# Side-chain requirements of a nanobody against a DUF3883 protein

The site considered here, on a DUF3883 domain-containing protein from Bacillota, places nonpolar side chains beside charged ones on a largely helical surface. A binder must cover the nonpolar part while offering partners to any polar groups it takes out of water. All structures and outcomes described here are computed, and none rests on a binding measurement.

Target sequence: MNDLLQDYIEELKKIDTIEKYETFIPKLNEMLQQEAYSAEIIQEVRCREAYLTNRFSKESATHNMLKAKEKLIFYLNSILRESDECLLQKTQFYIEKYLNNFYSFLEELREVSPHKRASLKAENLQEIRIENEYDLQHLLFAALKPLCLDARKEVTEDSGIGAIRSDIKIPSANTIIEAKCTRKTMNLKRLTEEIEADIVHYDADYIFFYIYDREKIIKDKYTFEICFNRKFDGKVVKVVILQPVNM

Starting nanobody (VHH): EVQLVESGGGVVQPGRSLRLSCAASGFTFDDYYMHWVRQAPGKGLEWIGNIMLSGGADYNPSLKSLVTISRDDSTNTLYLQMNSLRAEDTAIYYCARASYEGLPVFLPLDGLAYWGKGTLVTVSS

In silico complex, binder last:
Amino acid sequence: MNDLLQDYIEELKKIDTIEKYETFIPKLNEMLQQEAYSAEIIQEVRCREAYLTNRFSKESATHNMLKAKEKLIFYLNSILRESDECLLQKTQFYIEKYLNNFYSFLEELREVSPHKRASLKAENLQEIRIENEYDLQHLLFAALKPLCLDARKEVTEDSGIGAIRSDIKIPSANTIIEAKCTRKTMNLKRLTEEIEADIVHYDADYIFFYIYDREKIIKDKYTFEICFNRKFDGKVVKVVILQPVNM
Amino acid sequence: EVQLVESGGGVVQPGRSLRLSCAASGFTFDDYYMHWVRQAPGKGLEWIGNIMLSGGADYNPSLKSLVTISRDDSTNTLYLQMNSLRAEDTAIYYCARASYEGLPVFLPLDGLAYWGKGTLVTVSS
Repeated sequence: MNDLLQDYIEELKKIDTIEKYETFIPKLNEMLQQEAYSAEIIQEVRCREAYLTNRFSKESATHNMLKAKEKLIFYLNSILRESDECLLQKTQFYIEKYLNNFYSFLEELREVSPHKRASLKAENLQEIRIENEYDLQHLLFAALKPLCLDARKEVTEDSGIGAIRSDIKIPSANTIIEAKCTRKTMNLKRLTEEIEADIVHYDADYIFFYIYDREKIIKDKYTFEICFNRKFDGKVVKVVILQPVNM
Repeated sequence: EVQLVESGGGVVQPGRSLRLSCAASGFTFDDYYMHWVRQAPGKGLEWIGNIMLSGGADYNPSLKSLVTISRDDSTNTLYLQMNSLRAEDTAIYYCARASYEGLPVFLPLDGLAYWGKGTLVTVSS
């Protein structure tokens, strides 16, 4: 749908004569009907496609057509922008839902016995565990791929400091997911400083932090989530916290 | 016990720069987000920005080009540098501390538990 409308917009931009314009407009209107665009959109297009056929010269009529063309292109692009923003908001909703439900996937995978005839054996699945950010990122990324095929993963380790940055990038949604697993040497201040550094570092519109808090350093999950679920310098940040009872 | 004392306000000509200070005591300064907020005559509170635990600053987008926030943990002092001042920058400027140790503020004004008395800045020709 968006690709087809974009193709029509690009063809319309190339039109420089009345003859081409009048041949093209019926094709545009037919496409909008075939693709089930709303009656309101079709009416707005018909209002904008019209131009004054100047009775005194063809040059004036061509000028009027080109002005109508510009207004029409502007309107058609506004339809694309609204559709793109809606899709992005849907994508962000599903990513957040995925992250909130991710541990349920692991519980089902690890704790529910396969059928007795299955080649997958319970004892092998129970060895899947999260001990560090590398384990967490690997599992998050693998389960994310069906939802976000363009996802890419990266692990960066700062020499001399020992800090680990474990990110999953989703370019189509301008989104980063950062996996964090709390450690015995970490306190709340250190966790906050790591989150701040990642927010500054990442060039994305949306940043999710998945925090596997096995050390229970977050004493009040609700307060932590509320404090971080906001914008920082134009970047939308959301945290998802899991404090496992069992692995 | 928690005390925040602003200083550096006064009358300044348009186009000039001014640096405000906030002396903090009664708590571990570098464990909290610190904020600047202002209130112009007859208007509501306007959040200017904060300084994060790592030392980076987060600003109100409408003011970002005009202000710089910094902290000096060795002297427990928060700073606000303001440049190219205009008449609309006339306000009482407040220093404020976040409610929670180690956490940012959920709502800019609701999560600020301790406030200074403010310092008046008047920009007039």

Numbering is sequential along each chain and follows no antibody scheme. In the starting model, the binder's CDR3 residues Tyr100, Leu103, Pro104 and Phe106 cover target Leu188, Thr223, Phe224, Ile226, Cys227, Phe228 and Phe232. Binder Tyr33 and residues 52 to 54 surround target Glu196. Salt bridges join binder Asp30 and Asp31 to target Lys189, binder Asp58 to target Arg230, and binder Lys64 to target Asp233. Each variant is compared with the current lead, initially this design.

## 1. Pro104 to Met

With Pro104 to Met in CDR3, the modelled interface deteriorates sharply. The proline rests against target Cys227, Phe228 and Phe232, whereas the methionine variant cannot be placed reliably. Methionine is also nonpolar, so the loss may reflect proline's compact shape or its restraint of the backbone. Proline stays.

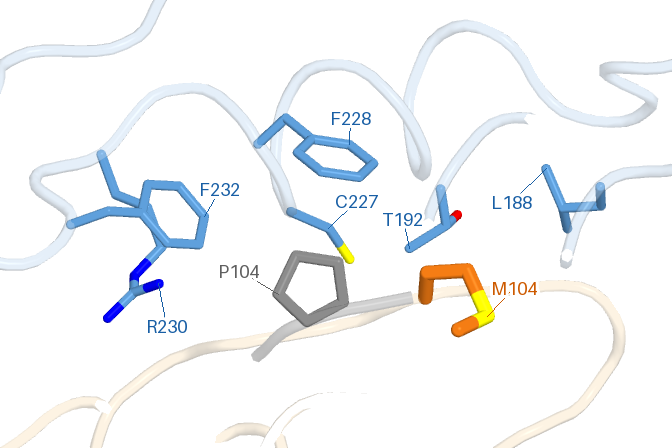
Pro104 to Met is laid onto the earlier pose near target Cys227, Phe228 and Phe232, with the old side chain gray, the new one orange and target residues blue. Here and below, any dashes link polar atoms that lie close in one sampled model; the text counts only contacts that most of the models share.

## 2. Leu53 to Lys

Leu53 to Lys in CDR2 is predicted to impair binding severely. Leucine lies against target Lys189 and Thr192, and its backbone hydrogen-bonds to target Glu196. No dependable pose emerges with lysine, plausibly because it brings a positive charge close to Lys189. The starting design remains the current lead.

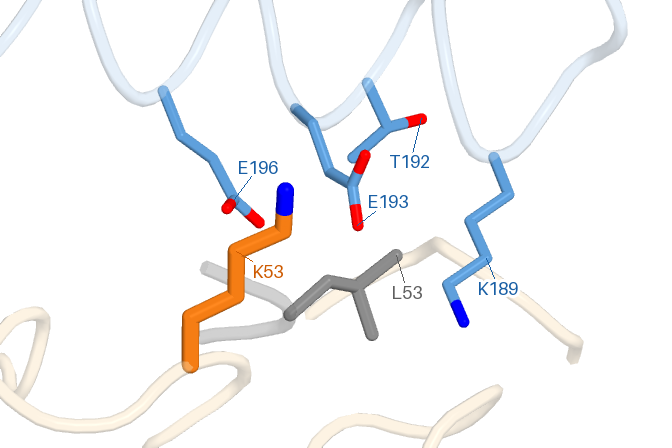
Leu53 to Lys is laid onto the earlier pose beside target Lys189, Thr192, Glu193 and Glu196.

## 3. Gly102 to His

The CDR3 variant Gly102 to His outperforms the current lead in silico. Glycine offers only a backbone hydrogen bond to target Thr192. Histidine keeps that bond and adds packing against target Leu188 and Lys189, so the gain probably comes from covering surface that glycine leaves open. The mutation is carried forward.

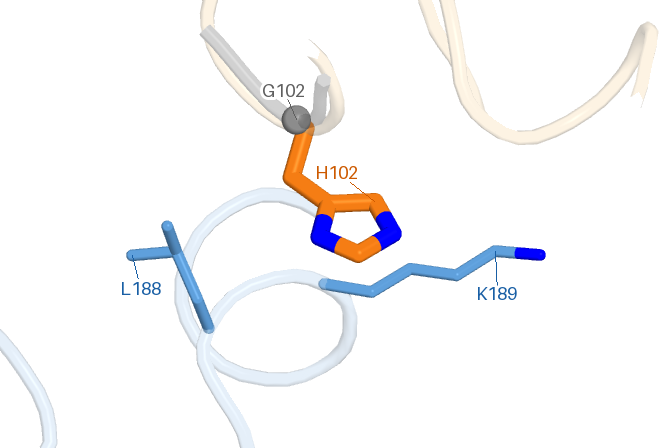
Gly102 to His appears near target Leu188 and Lys189, with the old binder laid onto the new pose.

## 4. Pro104 to Leu

Pro104 to Leu underperforms by a wide margin in silico. Proline's fit against target Cys227, Phe228 and Phe232 again gives way to an uncertain placement. Since both a branched and an unbranched nonpolar replacement fare badly, the ring itself seems to matter, and it is retained.

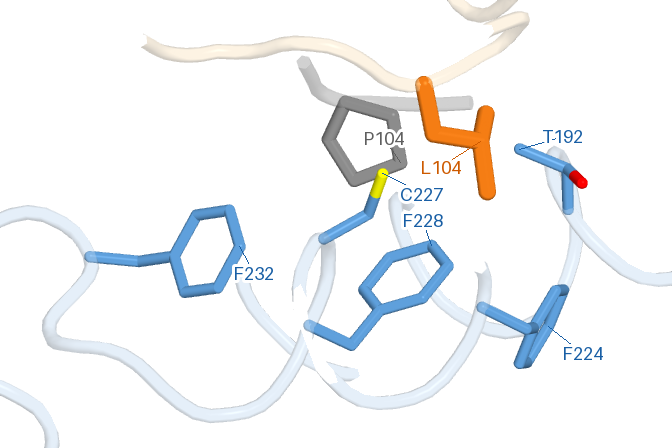
Pro104 to Leu is shown with target Phe224, Cys227, Phe228 and Phe232.

## 5. Ser54 to Tyr

On mutation of Ser54 to Tyr in CDR2, the modelled interface deteriorates. Serine hydrogen-bonds to target Glu196 through both backbone and side chain. Tyrosine preserves the backbone bond and leans on target Glu196 and Ala197, but this packing apparently cannot replace a hydroxyl positioned to meet the carboxylate. Serine is kept.

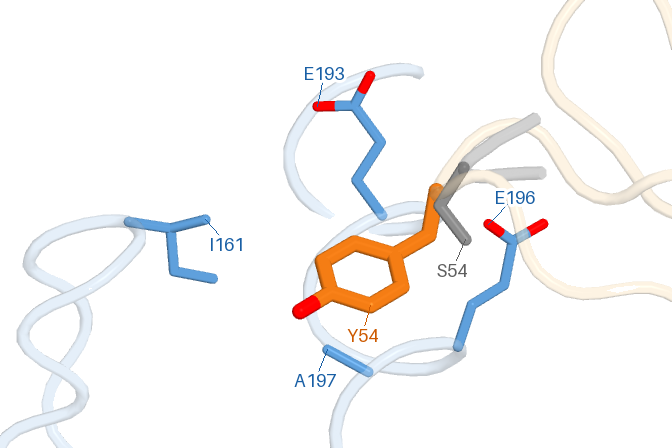
Ser54 to Tyr is shown among target Ile161, Glu193, Glu196 and Ala197.

## 6. Leu107 to Ile

Leu107 to Ile in CDR3 leaves predicted binding essentially unchanged. Neither isomer makes a persistent contact with the target, which probably explains the indifference. The current lead keeps leucine.

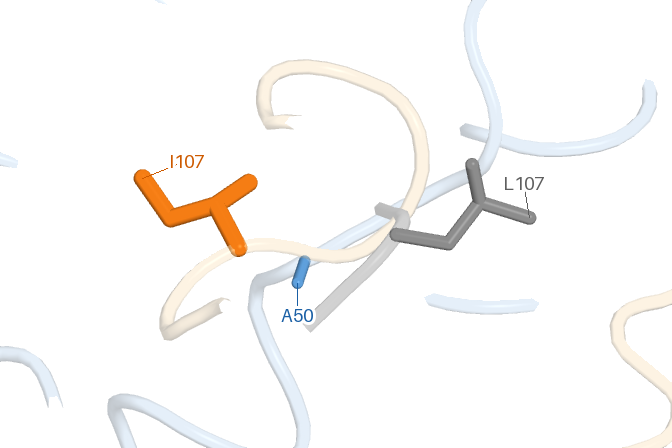
Leu107 to Ile is drawn with target Ala50, the old binder being laid onto the new pose.

## 7. His102 to Trp

The variant His102 to Trp performs about as well as the current lead in silico. Like histidine, tryptophan contacts target Leu188 and Lys189 and holds the backbone bond to target Thr192. The larger ring finds no new partner, suggesting that histidine already covers the useful surface. Histidine remains.

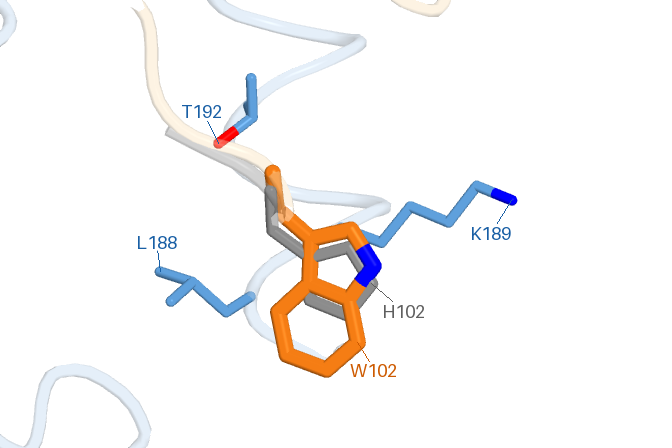
His102 to Trp is shown beside target Leu188, Lys189 and Thr192.

## 8. Met52 to His

Met52 to His in CDR2 is predicted to impair binding. In the current lead, methionine touches target Glu196 and Phe232, while histidine reaches only Glu196. Binder Asp58 also loses a hydrogen bond to the backbone of target Asp233. A rigid, polar ring may span this space less well than a flexible thioether chain, and the mutation is dropped.

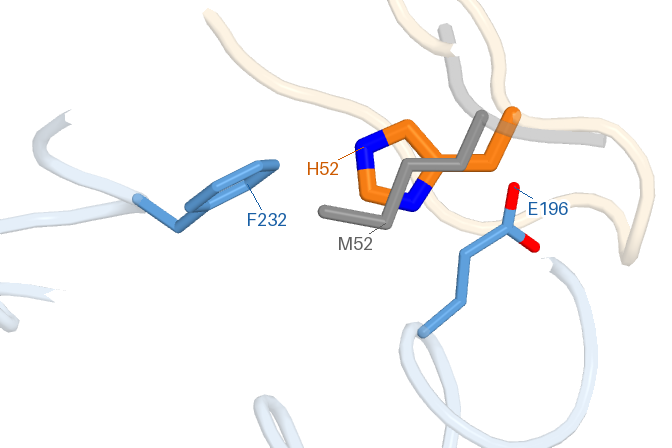
Met52 to His is shown with target Glu196 and Phe232.

## 9. Met52 to Ile

With Met52 to Ile, the modelled interface deteriorates greatly. The variant's pose is too uncertain to show what becomes of the contacts with target Glu196 and Phe232. Isoleucine is nonpolar but shorter and branched near the backbone, so both substitutions point to a need for methionine's slender reach. Methionine stays.

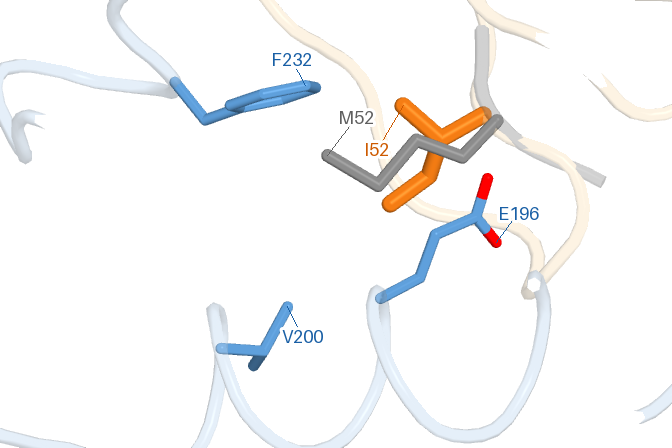
Met52 to Ile is shown near target Glu196, Val200 and Phe232.

## 10. Tyr33 to Phe

The CDR1 mutation Tyr33 to Phe is predicted to impair binding strongly. Tyrosine both touches and hydrogen-bonds to target Glu196, whereas the variant has no well-defined docking position. Only the hydroxyl is removed, which implicates its bond to the carboxylate. The current lead is unchanged.

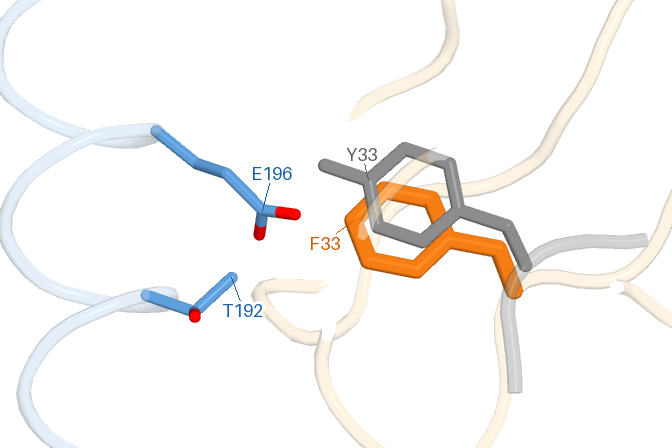
Tyr33 to Phe is shown with target Thr192 and Glu196.

## 11. Tyr33 to Asn

Tyr33 to Asn underperforms heavily in silico. No trustworthy pose is available to compare with tyrosine's grip on target Glu196. Asparagine can donate hydrogen bonds, but is probably too short to reach the same partner and lacks the ring's packing surface. Tyrosine is retained.

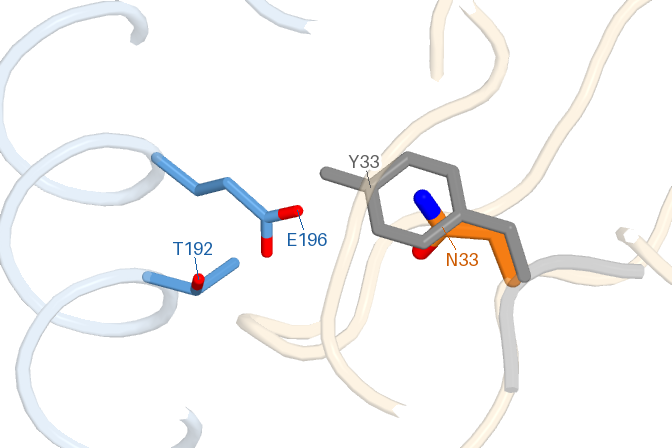
Tyr33 to Asn is shown beside target Thr192 and Glu196.

## 12. Val105 to Ala

With Val105 to Ala in CDR3, the modelled interface improves. Valine only grazes target Cys227, and alanine lightly brushes both Cys227 and target Arg230. The neighbouring binder residue, Phe106, gains packing against Cys227, so removing bulk may let the loop settle more closely. The variant becomes the current lead.

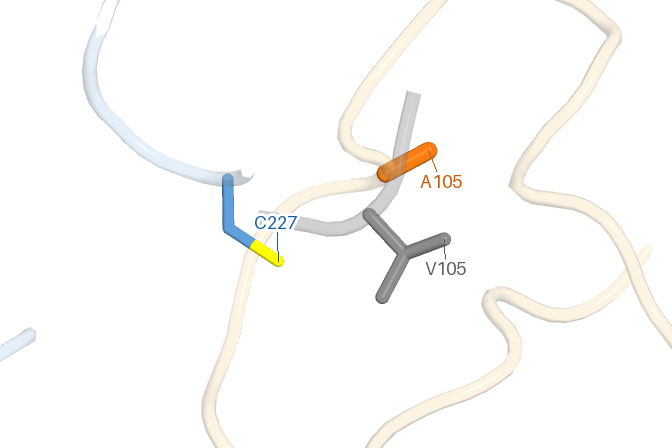
Val105 to Ala is shown next to target Cys227.

## 13. Ser54 to Asn

Ser54 to Asn underperforms the current lead in silico. The backbone bond to target Glu196 survives, but the side-chain bond gives way to packing, and binder Tyr33 also gains packing on that glutamate. As with tyrosine at position 54, added contact seems a poor exchange for serine's hydrogen bond. Serine stays.

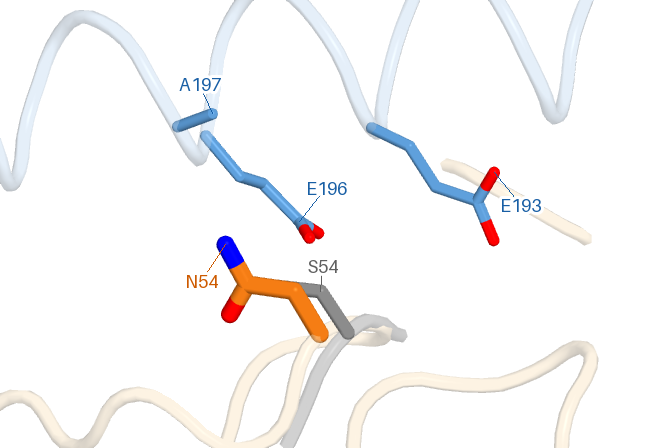
Ser54 to Asn is shown with target Glu193, Glu196 and Ala197.

## 14. Phe106 to Pro

Phe106 to Pro in CDR3 is predicted to improve binding. Although smaller, proline maintains the contacts with target Ile226 and Cys227, and the backbone of binder Ala105 gains a hydrogen bond to target Arg230. Proline may hold the loop in a shape that presents this backbone to the arginine. The mutation is adopted.

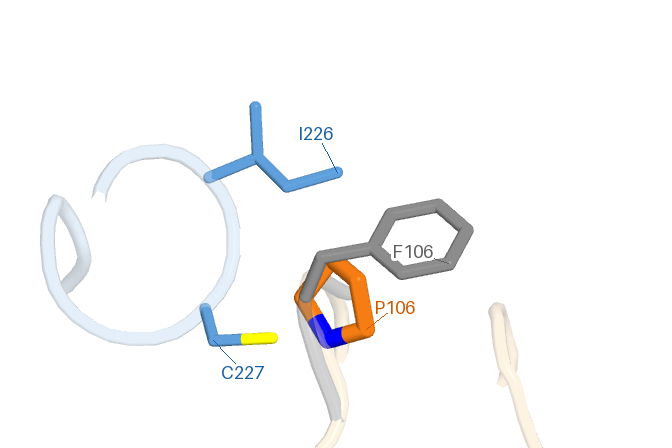
Phe106 to Pro is shown against target Ile226 and Cys227.

## What the target wants from a binder

The best design overall combines Gly102 to His, Val105 to Ala and Phe106 to Pro. It far outperforms the starting nanobody in silico, and its interface is predicted with confidence.

Final sequence: EVQLVESGGGVVQPGRSLRLSCAASGFTFDDYYMHWVRQAPGKGLEWIGNIMLSGGADYNPSLKSLVTISRDDSTNTLYLQMNSLRAEDTAIYYCARASYEHLPAPLPLDGLAYWGKGTLVTVSS

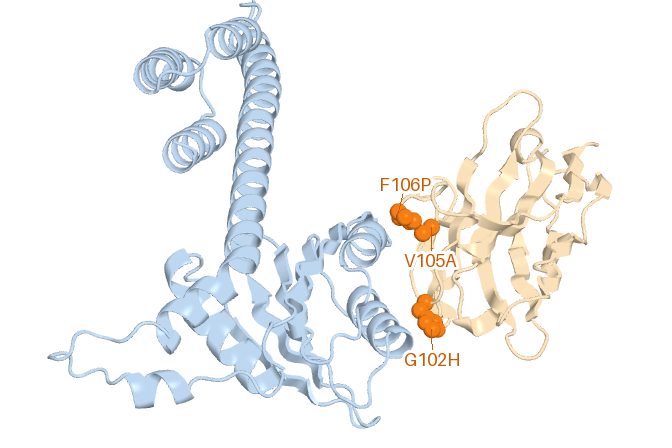
The final complex is shown with the target pale blue, the binder pale orange and the side chains that differ from the start as orange spheres.

Around target Glu196, the predictions favor precisely placed hydroxyls from binder Tyr33 and Ser54, supported by a flexible Met52 and a nonpolar Leu53. The salt bridges to target Lys189, Arg230 and Asp233 persist, as does the packing of binder Tyr100 and Leu103, although no variant tests their contributions.

In CDR3, the predictions favor histidine or tryptophan at 102 over target Leu188 and Lys189, proline at 104 against target Cys227, Phe228 and Phe232, a small alanine at 105, and proline at 106. Position 107 accepts leucine or isoleucine. They disfavor lysine at 53, histidine or isoleucine at 52, larger aliphatic chains at 104, and replacements at 33 or 54 that give up a side-chain hydrogen bond to target Glu196.